# Designing a nanobody against an XRE family regulator

The target is a bacterial XRE family transcriptional regulator.

Target sequence: MFGDYFKELRKSKDVTQKQIADAIGKSTMLISGIETGKNGPFTEADLESVSEVLSLSEVEKKQLFIEAAKAKGTLPIHLLDYVIKHDEVFCLLEILAQRKLEGTSLTEIVRYAKEIE

Starting nanobody, numbered sequentially along its chain: QVQLVESGGGLVQAGGSLRLSCAASERISDLFAMGWFRQAPGKEREFVAAIKLALFSKDYADSVKGRFTISRDNNKNTISLQMNSLKPEDTAVYYCAATDIRTDASYEGGYDHWGQGTQVTVSS

Modelled complex:
Amino acid sequence: MFGDYFKELRKSKDVTQKQIADAIGKSTMLISGIETGKNGPFTEADLESVSEVLSLSEVEKKQLFIEAAKAKGTLPIHLLDYVIKHDEVFCLLEILAQRKLEGTSLTEIVRYAKEIE
Amino acid sequence: QVQLVESGGGLVQAGGSLRLSCAASERISDLFAMGWFRQAPGKEREFVAAIKLALFSKDYADSVKGRFTISRDNNKNTISLQMNSLKPEDTAVYYCAATDIRTDASYEGGYDHWGQGTQVTVSS
Repeated sequence: MFGDYFKELRKSKDVTQKQIADAIGKSTMLISGIETGKNGPFTEADLESVSEVLSLSEVEKKQLFIEAAKAKGTLPIHLLDYVIKHDEVFCLLEILAQRKLEGTSLTEIVRYAKEIE
Repeated sequence: QVQLVESGGGLVQAGGSLRLSCAASERISDLFAMGWFRQAPGKEREFVAAIKLALFSKDYADSVKGRFTISRDNNKNTISLQMNSLKPEDTAVYYCAATDIRTDASYEGGYDHWGQGTQVTVSS
């Protein structure tokens, strides 16, 4: 769950709940509620500030945004924007879903996408 | 390219322990996952254990759960595999692997970078 993941991430950086709360202008009770699953995950606006106070690498920040979006049942905003602007991506997603491609096949497609010039 | 170097292999009696280490040439905080695979003679390479570094989660093959523990050391850019209660069936070449792709950590095809392997032999 997002709460357990975020708690582990925060602790790995030796950052307190208070430091997170102060960085986003919220209460420590809100942060505690997020970590226990009582509250939903951070908004993306708050996640920018959270990423800064945690000094996250690019990879760590990307995963934080993904995990927060997944917990809300959606995609990070920049990915939604990309999909909406590109009809070919709708077609690709429909083909992948219709063929019911699984993680191994999807991983090979991701690898192929990285190799295209 | 990430270069991976395994160490810690050797010969041990059944019931004994070994600790494998894998050093990465780049910061492991820049990777999605690192893990261990093994290949016994005449068998296909199989998943042993992995850590999704970016997600702080660990995965183990059923055959090693409770006996093996994967861990990370960001300062040394290493992961380790503590192998306890070793059995002759654990005899294999153990490979360290790494990926920056968000994927199932047990899927060997998701890993782009591989070490040369280290031999573990468990005698009866």

All complexes described here are modeled, and the binding outcomes drawn from them are predictions rather than measurements.

## CDR2 and its neighboring loops

What happens when the binder takes three substitutions: leucine 55 to phenylalanine, arginine 102 to serine and glycine 109 to alanine?

Computed binding drops sharply, so the starting design remains the reference, the best design so far. In it, Leu55 rests against target Tyr5 and Glu67, Arg102 forms a salt bridge with Glu67, and Gly109 has a backbone hydrogen bond with target Arg111. The variant has no reliable pose to show which change matters.

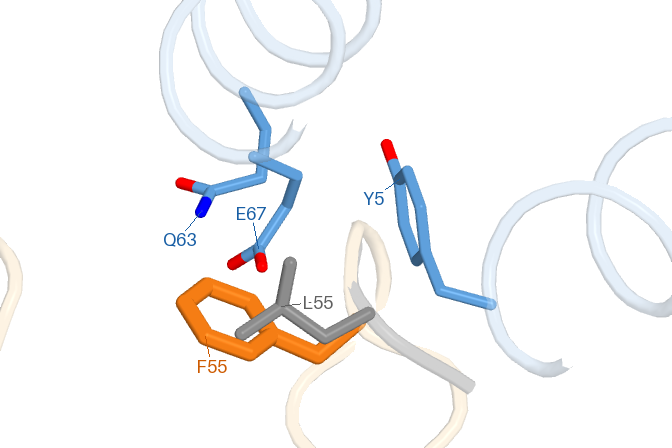
Leucine 55 to phenylalanine near target Tyr5, Gln63 and Glu67, with the old side chain gray, the new one orange and target residues blue. The close-ups each come from a single predicted structure, whose polar contacts are dashed; the description keeps to bonds found in a majority of the models.

What if leucine 55 to phenylalanine comes with aspartate 100 to serine instead?

This too is a far poorer predicted binder. Serine cannot keep Asp100's salt bridge to target Lys114. The recurring Phe55 is also suspect, but it is never tested alone, and the variant's placement is uncertain.

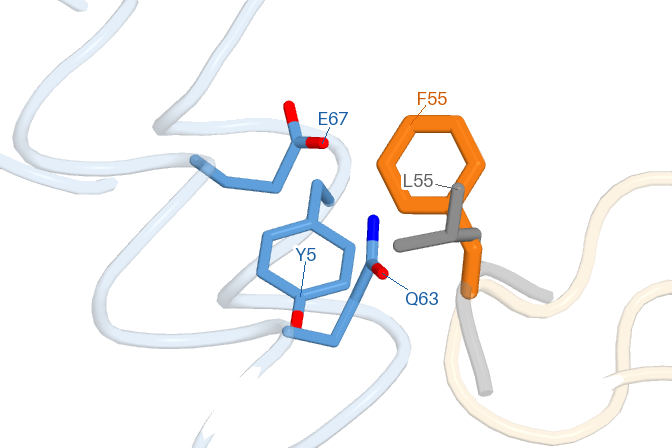
Leucine 55 to phenylalanine beside target Tyr5, Gln63 and Glu67.

How does the binder fare with arginine 102 to phenylalanine and serine 106 to threonine?

Computed binding goes up, and both substitutions enter the reference. Arg102 bonded with target Gln63 and Glu67 and touched Ile66, but lay near the like-charged Lys70. Phe102 sits against target Val59, Gln63 and Ile66, which may suit an uncharged ring better. Residue 106 makes no lasting contact in either form, though its contribution is not isolated.

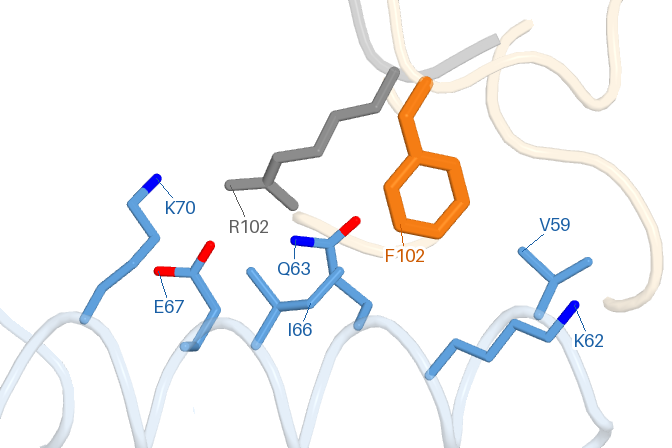
Arginine 102 to phenylalanine among target Val59, Gln63, Ile66, Glu67 and Lys70.

What follows from leucine 55 to serine, phenylalanine 56 to lysine and glycine 110 to histidine?

Predicted binding falls steeply, and the reference stands. Phe56 nestles among target Tyr5, Glu8, Leu9 and Ser12, with Leu55 alongside, while Gly110 only grazes the target. Polar replacements at 55 and 56 plausibly undo that packing, but no dependable pose confirms it.

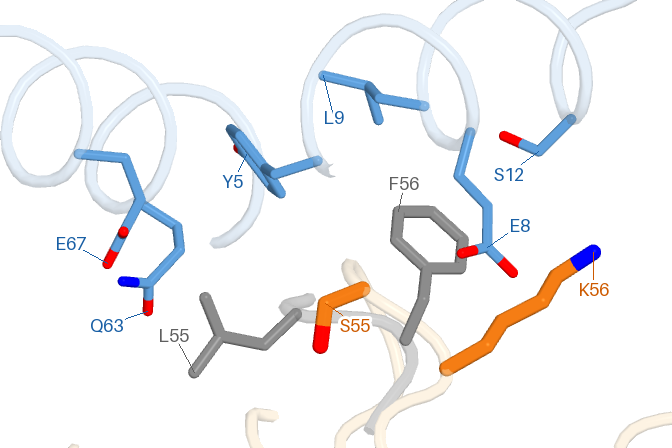
Leucine 55 to serine and phenylalanine 56 to lysine, overlaid on the reference pose near target Tyr5, Leu9 and Glu67.

Where do phenylalanine 32 to leucine, alanine 54 to aspartate and phenylalanine 56 to histidine lead?

They give a much poorer predicted binder, which is dropped. Phe32 had little contact to lose, but Ala54 lay against target Gln63. A charge there, or a more polar ring at 56, could be responsible; the modeled complex is too uncertain to say.

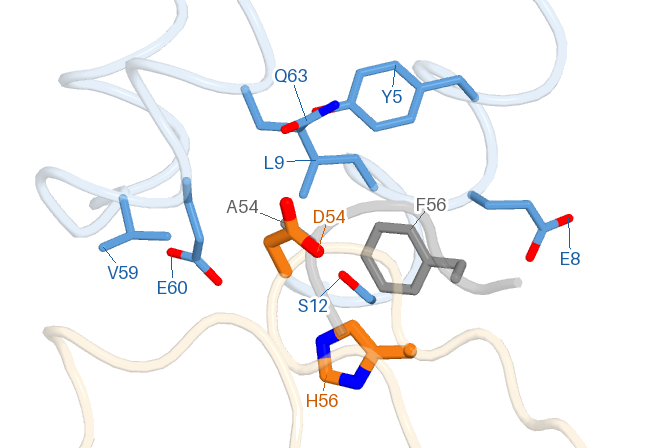
Phenylalanine 56 to histidine and alanine 54 to aspartate, with target Tyr5, Leu9, Glu60 and Gln63.

## Around target Ser57 and Val59

What does aspartate 30 to lysine do on its own?

Computed binding is about the same, so the reference keeps Asp30. Either side chain merely brushes target Ser57 and Val59, which may be why reversing the charge matters little.

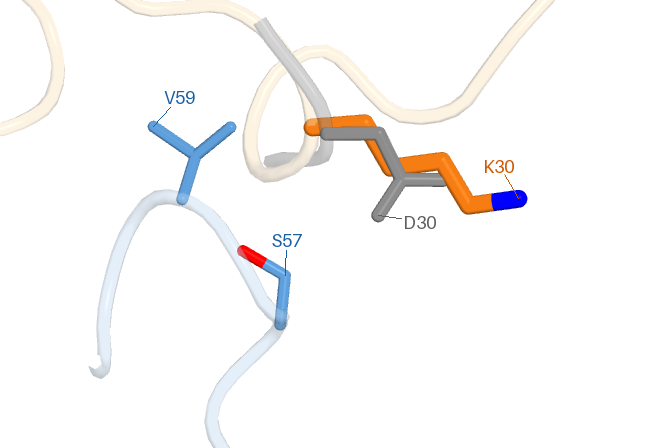
Aspartate 30 to lysine beside target Ser57 and Val59.

How do lysine 58 to threonine and phenylalanine 102 to leucine compare with the reference?

Predicted binding holds roughly level, and neither is adopted. Binder residue 58 has no steady contact either way. Leu102 only skims target Gln63 and Ile66, where Phe102 packed, so the contacts do not explain the even result.

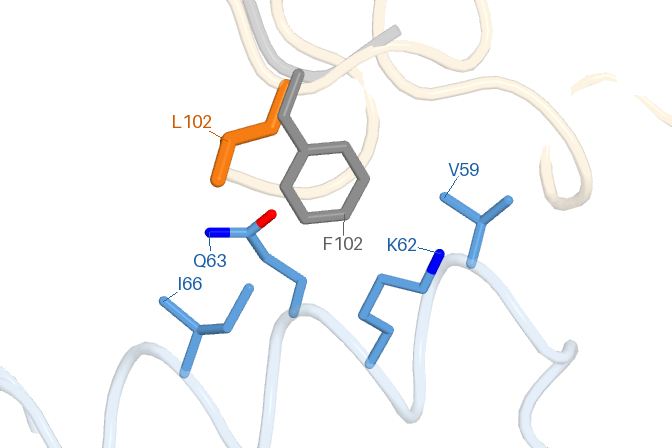
Phenylalanine 102 to leucine near target Val59, Lys62, Gln63 and Ile66.

What comes of serine 29 to histidine with aspartate 30 to tyrosine?

Computed binding goes far down, and the pair is discarded. His29 keeps the backbone hydrogen bond to target Ser57 and adds packing against Ser57 and Glu60, while Tyr30 also meets Ser57. Binder Phe102 loses target Val59, but that hardly explains so large a fall.

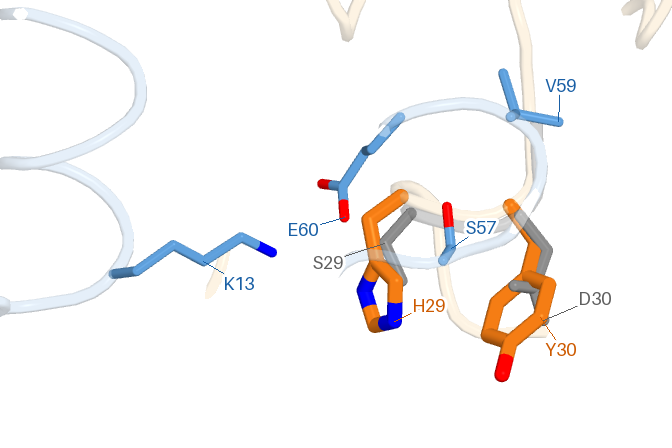
Serine 29 to histidine and aspartate 30 to tyrosine near target Lys13, Ser57, Val59 and Glu60.

## The base of CDR3 and the aromatic contacts

What is the effect of aspartate 112 to tyrosine?

Predicted binding scarcely moves, and Asp112 stays. Its salt bridge with target Lys114 gives way to packing against target Arg111 and Lys114 and a hydrogen bond to Glu115, apparently an even trade.

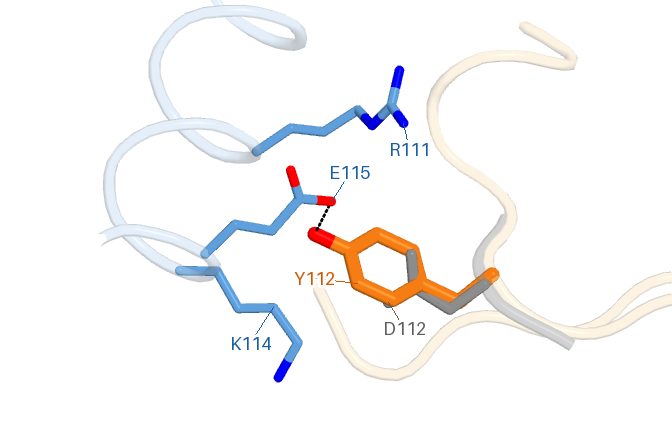
Aspartate 112 to tyrosine with target Arg111, Lys114 and Glu115.

How does a trial of alanine 54 to proline and tyrosine 107 to aspartate turn out?

The variant is a far poorer predicted binder and is set aside. Tyr107 lay across target Thr104, Thr107 and Glu108, hydrogen bonding to the last. Aspartate might repel that glutamate, and proline might distort CDR2, but without a trustworthy pose both remain guesses.

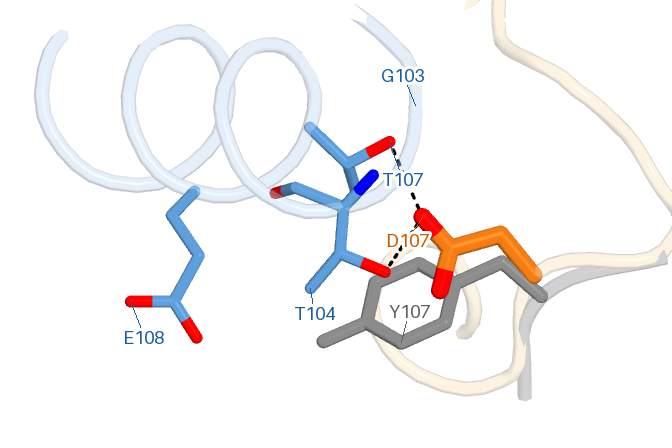
Tyrosine 107 to aspartate near target Gly103, Thr104, Thr107 and Glu108.

What about serine 29 to asparagine, leucine 31 to serine and phenylalanine 56 to tyrosine?

Computed binding drops heavily, leaving the reference in place. Ser29 bonded to target Ser57 through the backbone, and Leu31 hardly reached target Val59. The hydroxyl added at 56 may fit badly near target Leu9, though the variant cannot be placed reliably.

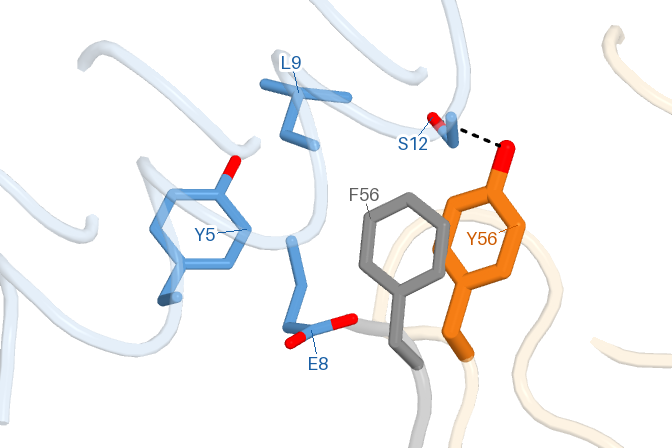
Phenylalanine 56 to tyrosine among target Tyr5, Glu8, Leu9 and Ser12.

And phenylalanine 56 to tryptophan alone?

This is a much poorer predicted binder, so Phe56 stays. No convincing pose emerges, but here the responsible substitution is clear. The site formed by target Tyr5, Glu8, Leu9 and Ser12 seems to need phenylalanine's particular size and nonpolar character.

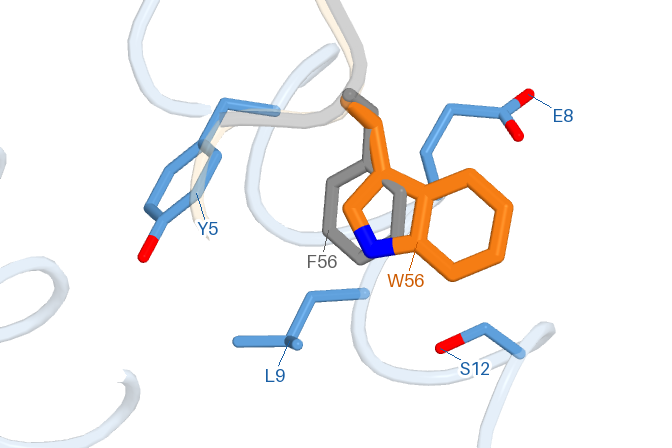
Phenylalanine 56 to tryptophan among target Tyr5, Glu8, Leu9 and Ser12.

## The target helices bearing Glu108 and Glu67

What does glycine 109 to arginine bring?

Computed binding rises, and this design becomes the reference. Arg109 keeps the backbone hydrogen bond to target Arg111, packs against it and Glu108, and forms a salt bridge with Glu108. Binder Asp104 also gains a backbone hydrogen bond to target Thr107. These gains seem to outweigh the like charge of Arg111.

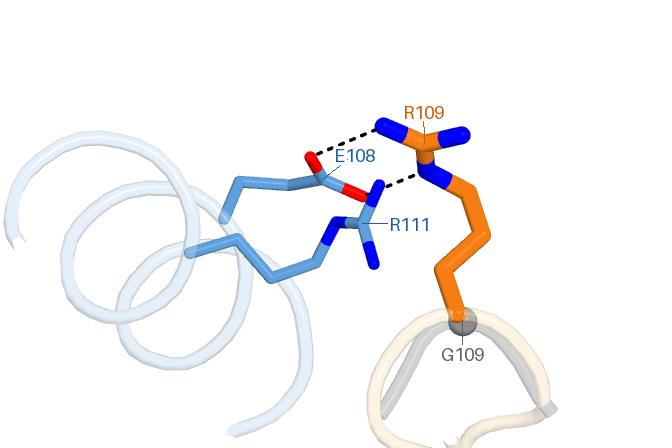
Glycine 109 to arginine beside target Glu108 and Arg111.

How do leucine 55 to arginine, isoleucine 101 to leucine and aspartate 104 to leucine fare together?

They make a better predicted binder, and all are carried forward. Arg55 gives up target Tyr5, stays against Gln63 and forms a salt bridge with Glu67. Leu101 touches target Lys114 as isoleucine did, while Leu104 keeps its predecessor's contacts and adds target Thr104. The new charge pair and packing may offset the salt bridges that binder Asp100 and Asp112 lose with Lys114, but no single substitution can be credited.

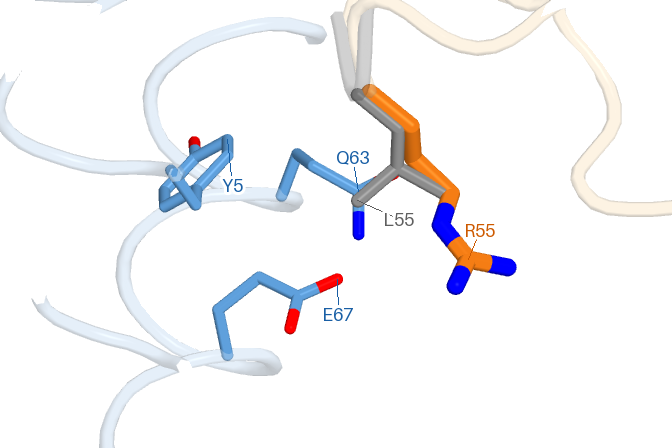
Leucine 55 to arginine near target Tyr5, Gln63 and Glu67.

What results from aspartate 100 to glutamate and leucine 101 to valine?

Computed binding goes down, so neither is kept. Residue 100 still grazes target Val59, and 101 still meets target Lys114. However, binder Thr103 loses its packing against target Thr107 and Val110, and Leu104 its backbone bond to Thr107, suggesting that the loop shifts.

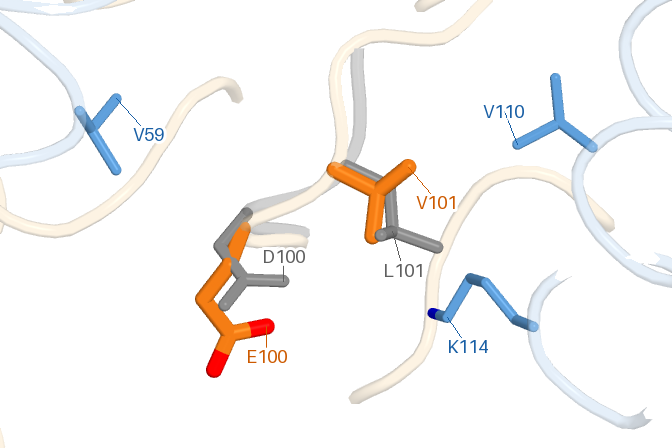
Leucine 101 to valine and aspartate 100 to glutamate, with target Val59, Val110 and Lys114.

What happens with threonine 103 to asparagine, arginine 109 to phenylalanine and tyrosine 111 to aspartate?

Predicted binding plunges, and the reference is unchanged. Phenylalanine cannot form Arg109's salt bridge to target Glu108, and asparagine may fit target Val110 less well than threonine. Binder Tyr111 made only glancing contact. With the pose unresolved, the cause stays open.

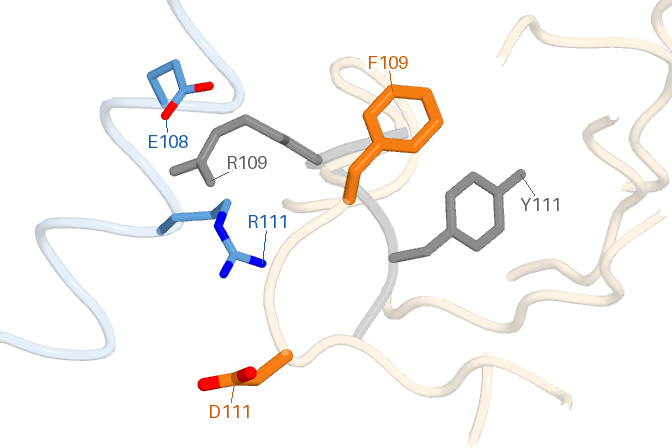
Arginine 109 to phenylalanine and tyrosine 111 to aspartate, overlaid on the reference pose beside target Glu108 and Arg111.

How does the binder respond to aspartate 100 to serine and tyrosine 107 to histidine?

It becomes a poorer predicted binder, and the reference holds. Residue 100 remains marginal beside target Val59. His107 keeps target Thr104 but loses tyrosine's contacts with Thr107 and Glu108, including the hydrogen bond. The shorter side chain is a plausible cause, though Ser100 may contribute.

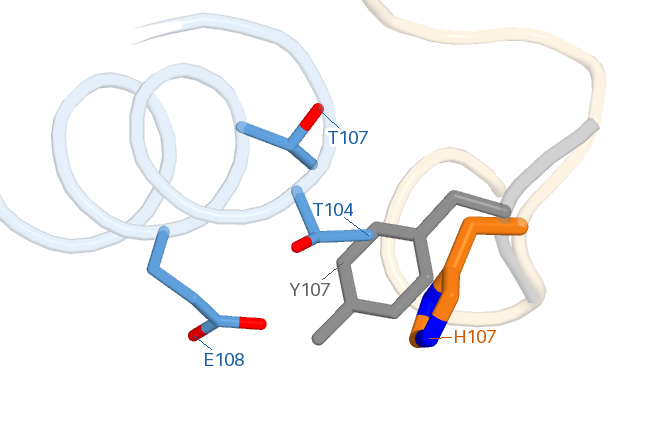
Tyrosine 107 to histidine near target Thr104, Thr107 and Glu108.

## The whole interface

The best design carries Arg55, Leu101, Phe102, Leu104, Thr106 and Arg109. It is a far better predicted binder than the start, and its interface is modeled with confidence.

Final sequence: QVQLVESGGGLVQAGGSLRLSCAASERISDLFAMGWFRQAPGKEREFVAAIKLARFSKDYADSVKGRFTISRDNNKNTISLQMNSLKPEDTAVYYCAATDLFTLATYERGYDHWGQGTQVTVSS

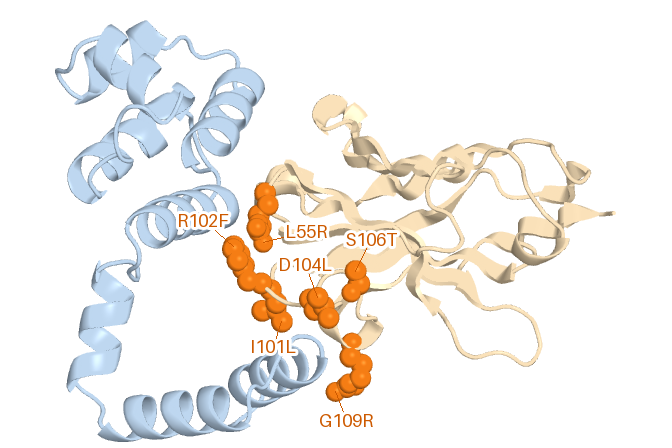
The final complex, with the target pale blue, the binder pale orange and side chains that differ from the start as orange spheres.

In CDR2, the predictions favor phenylalanine at 56 against target Tyr5 and Leu9, with a small Ala54 beside target Gln63. In CDR3, they favor Tyr107 and Arg109 engaging target Glu108, and Leu101, Thr103 and Leu104 packing along the same helix. An arginine at 55 facing target Glu67 and a hydrophobic residue at 102, either phenylalanine or leucine, also appear suitable. Of these preferences, only Phe56 and Arg109 rest on single substitutions.

The predictions argue against replacing Phe56, even with another aromatic residue. Combined substitutions also caution against phenylalanine at 55, aspartate or proline at 54, shorter side chains at 107, and paired bulky rings at 29 and 30, where Ser29 already has a backbone hydrogen bond with target Ser57.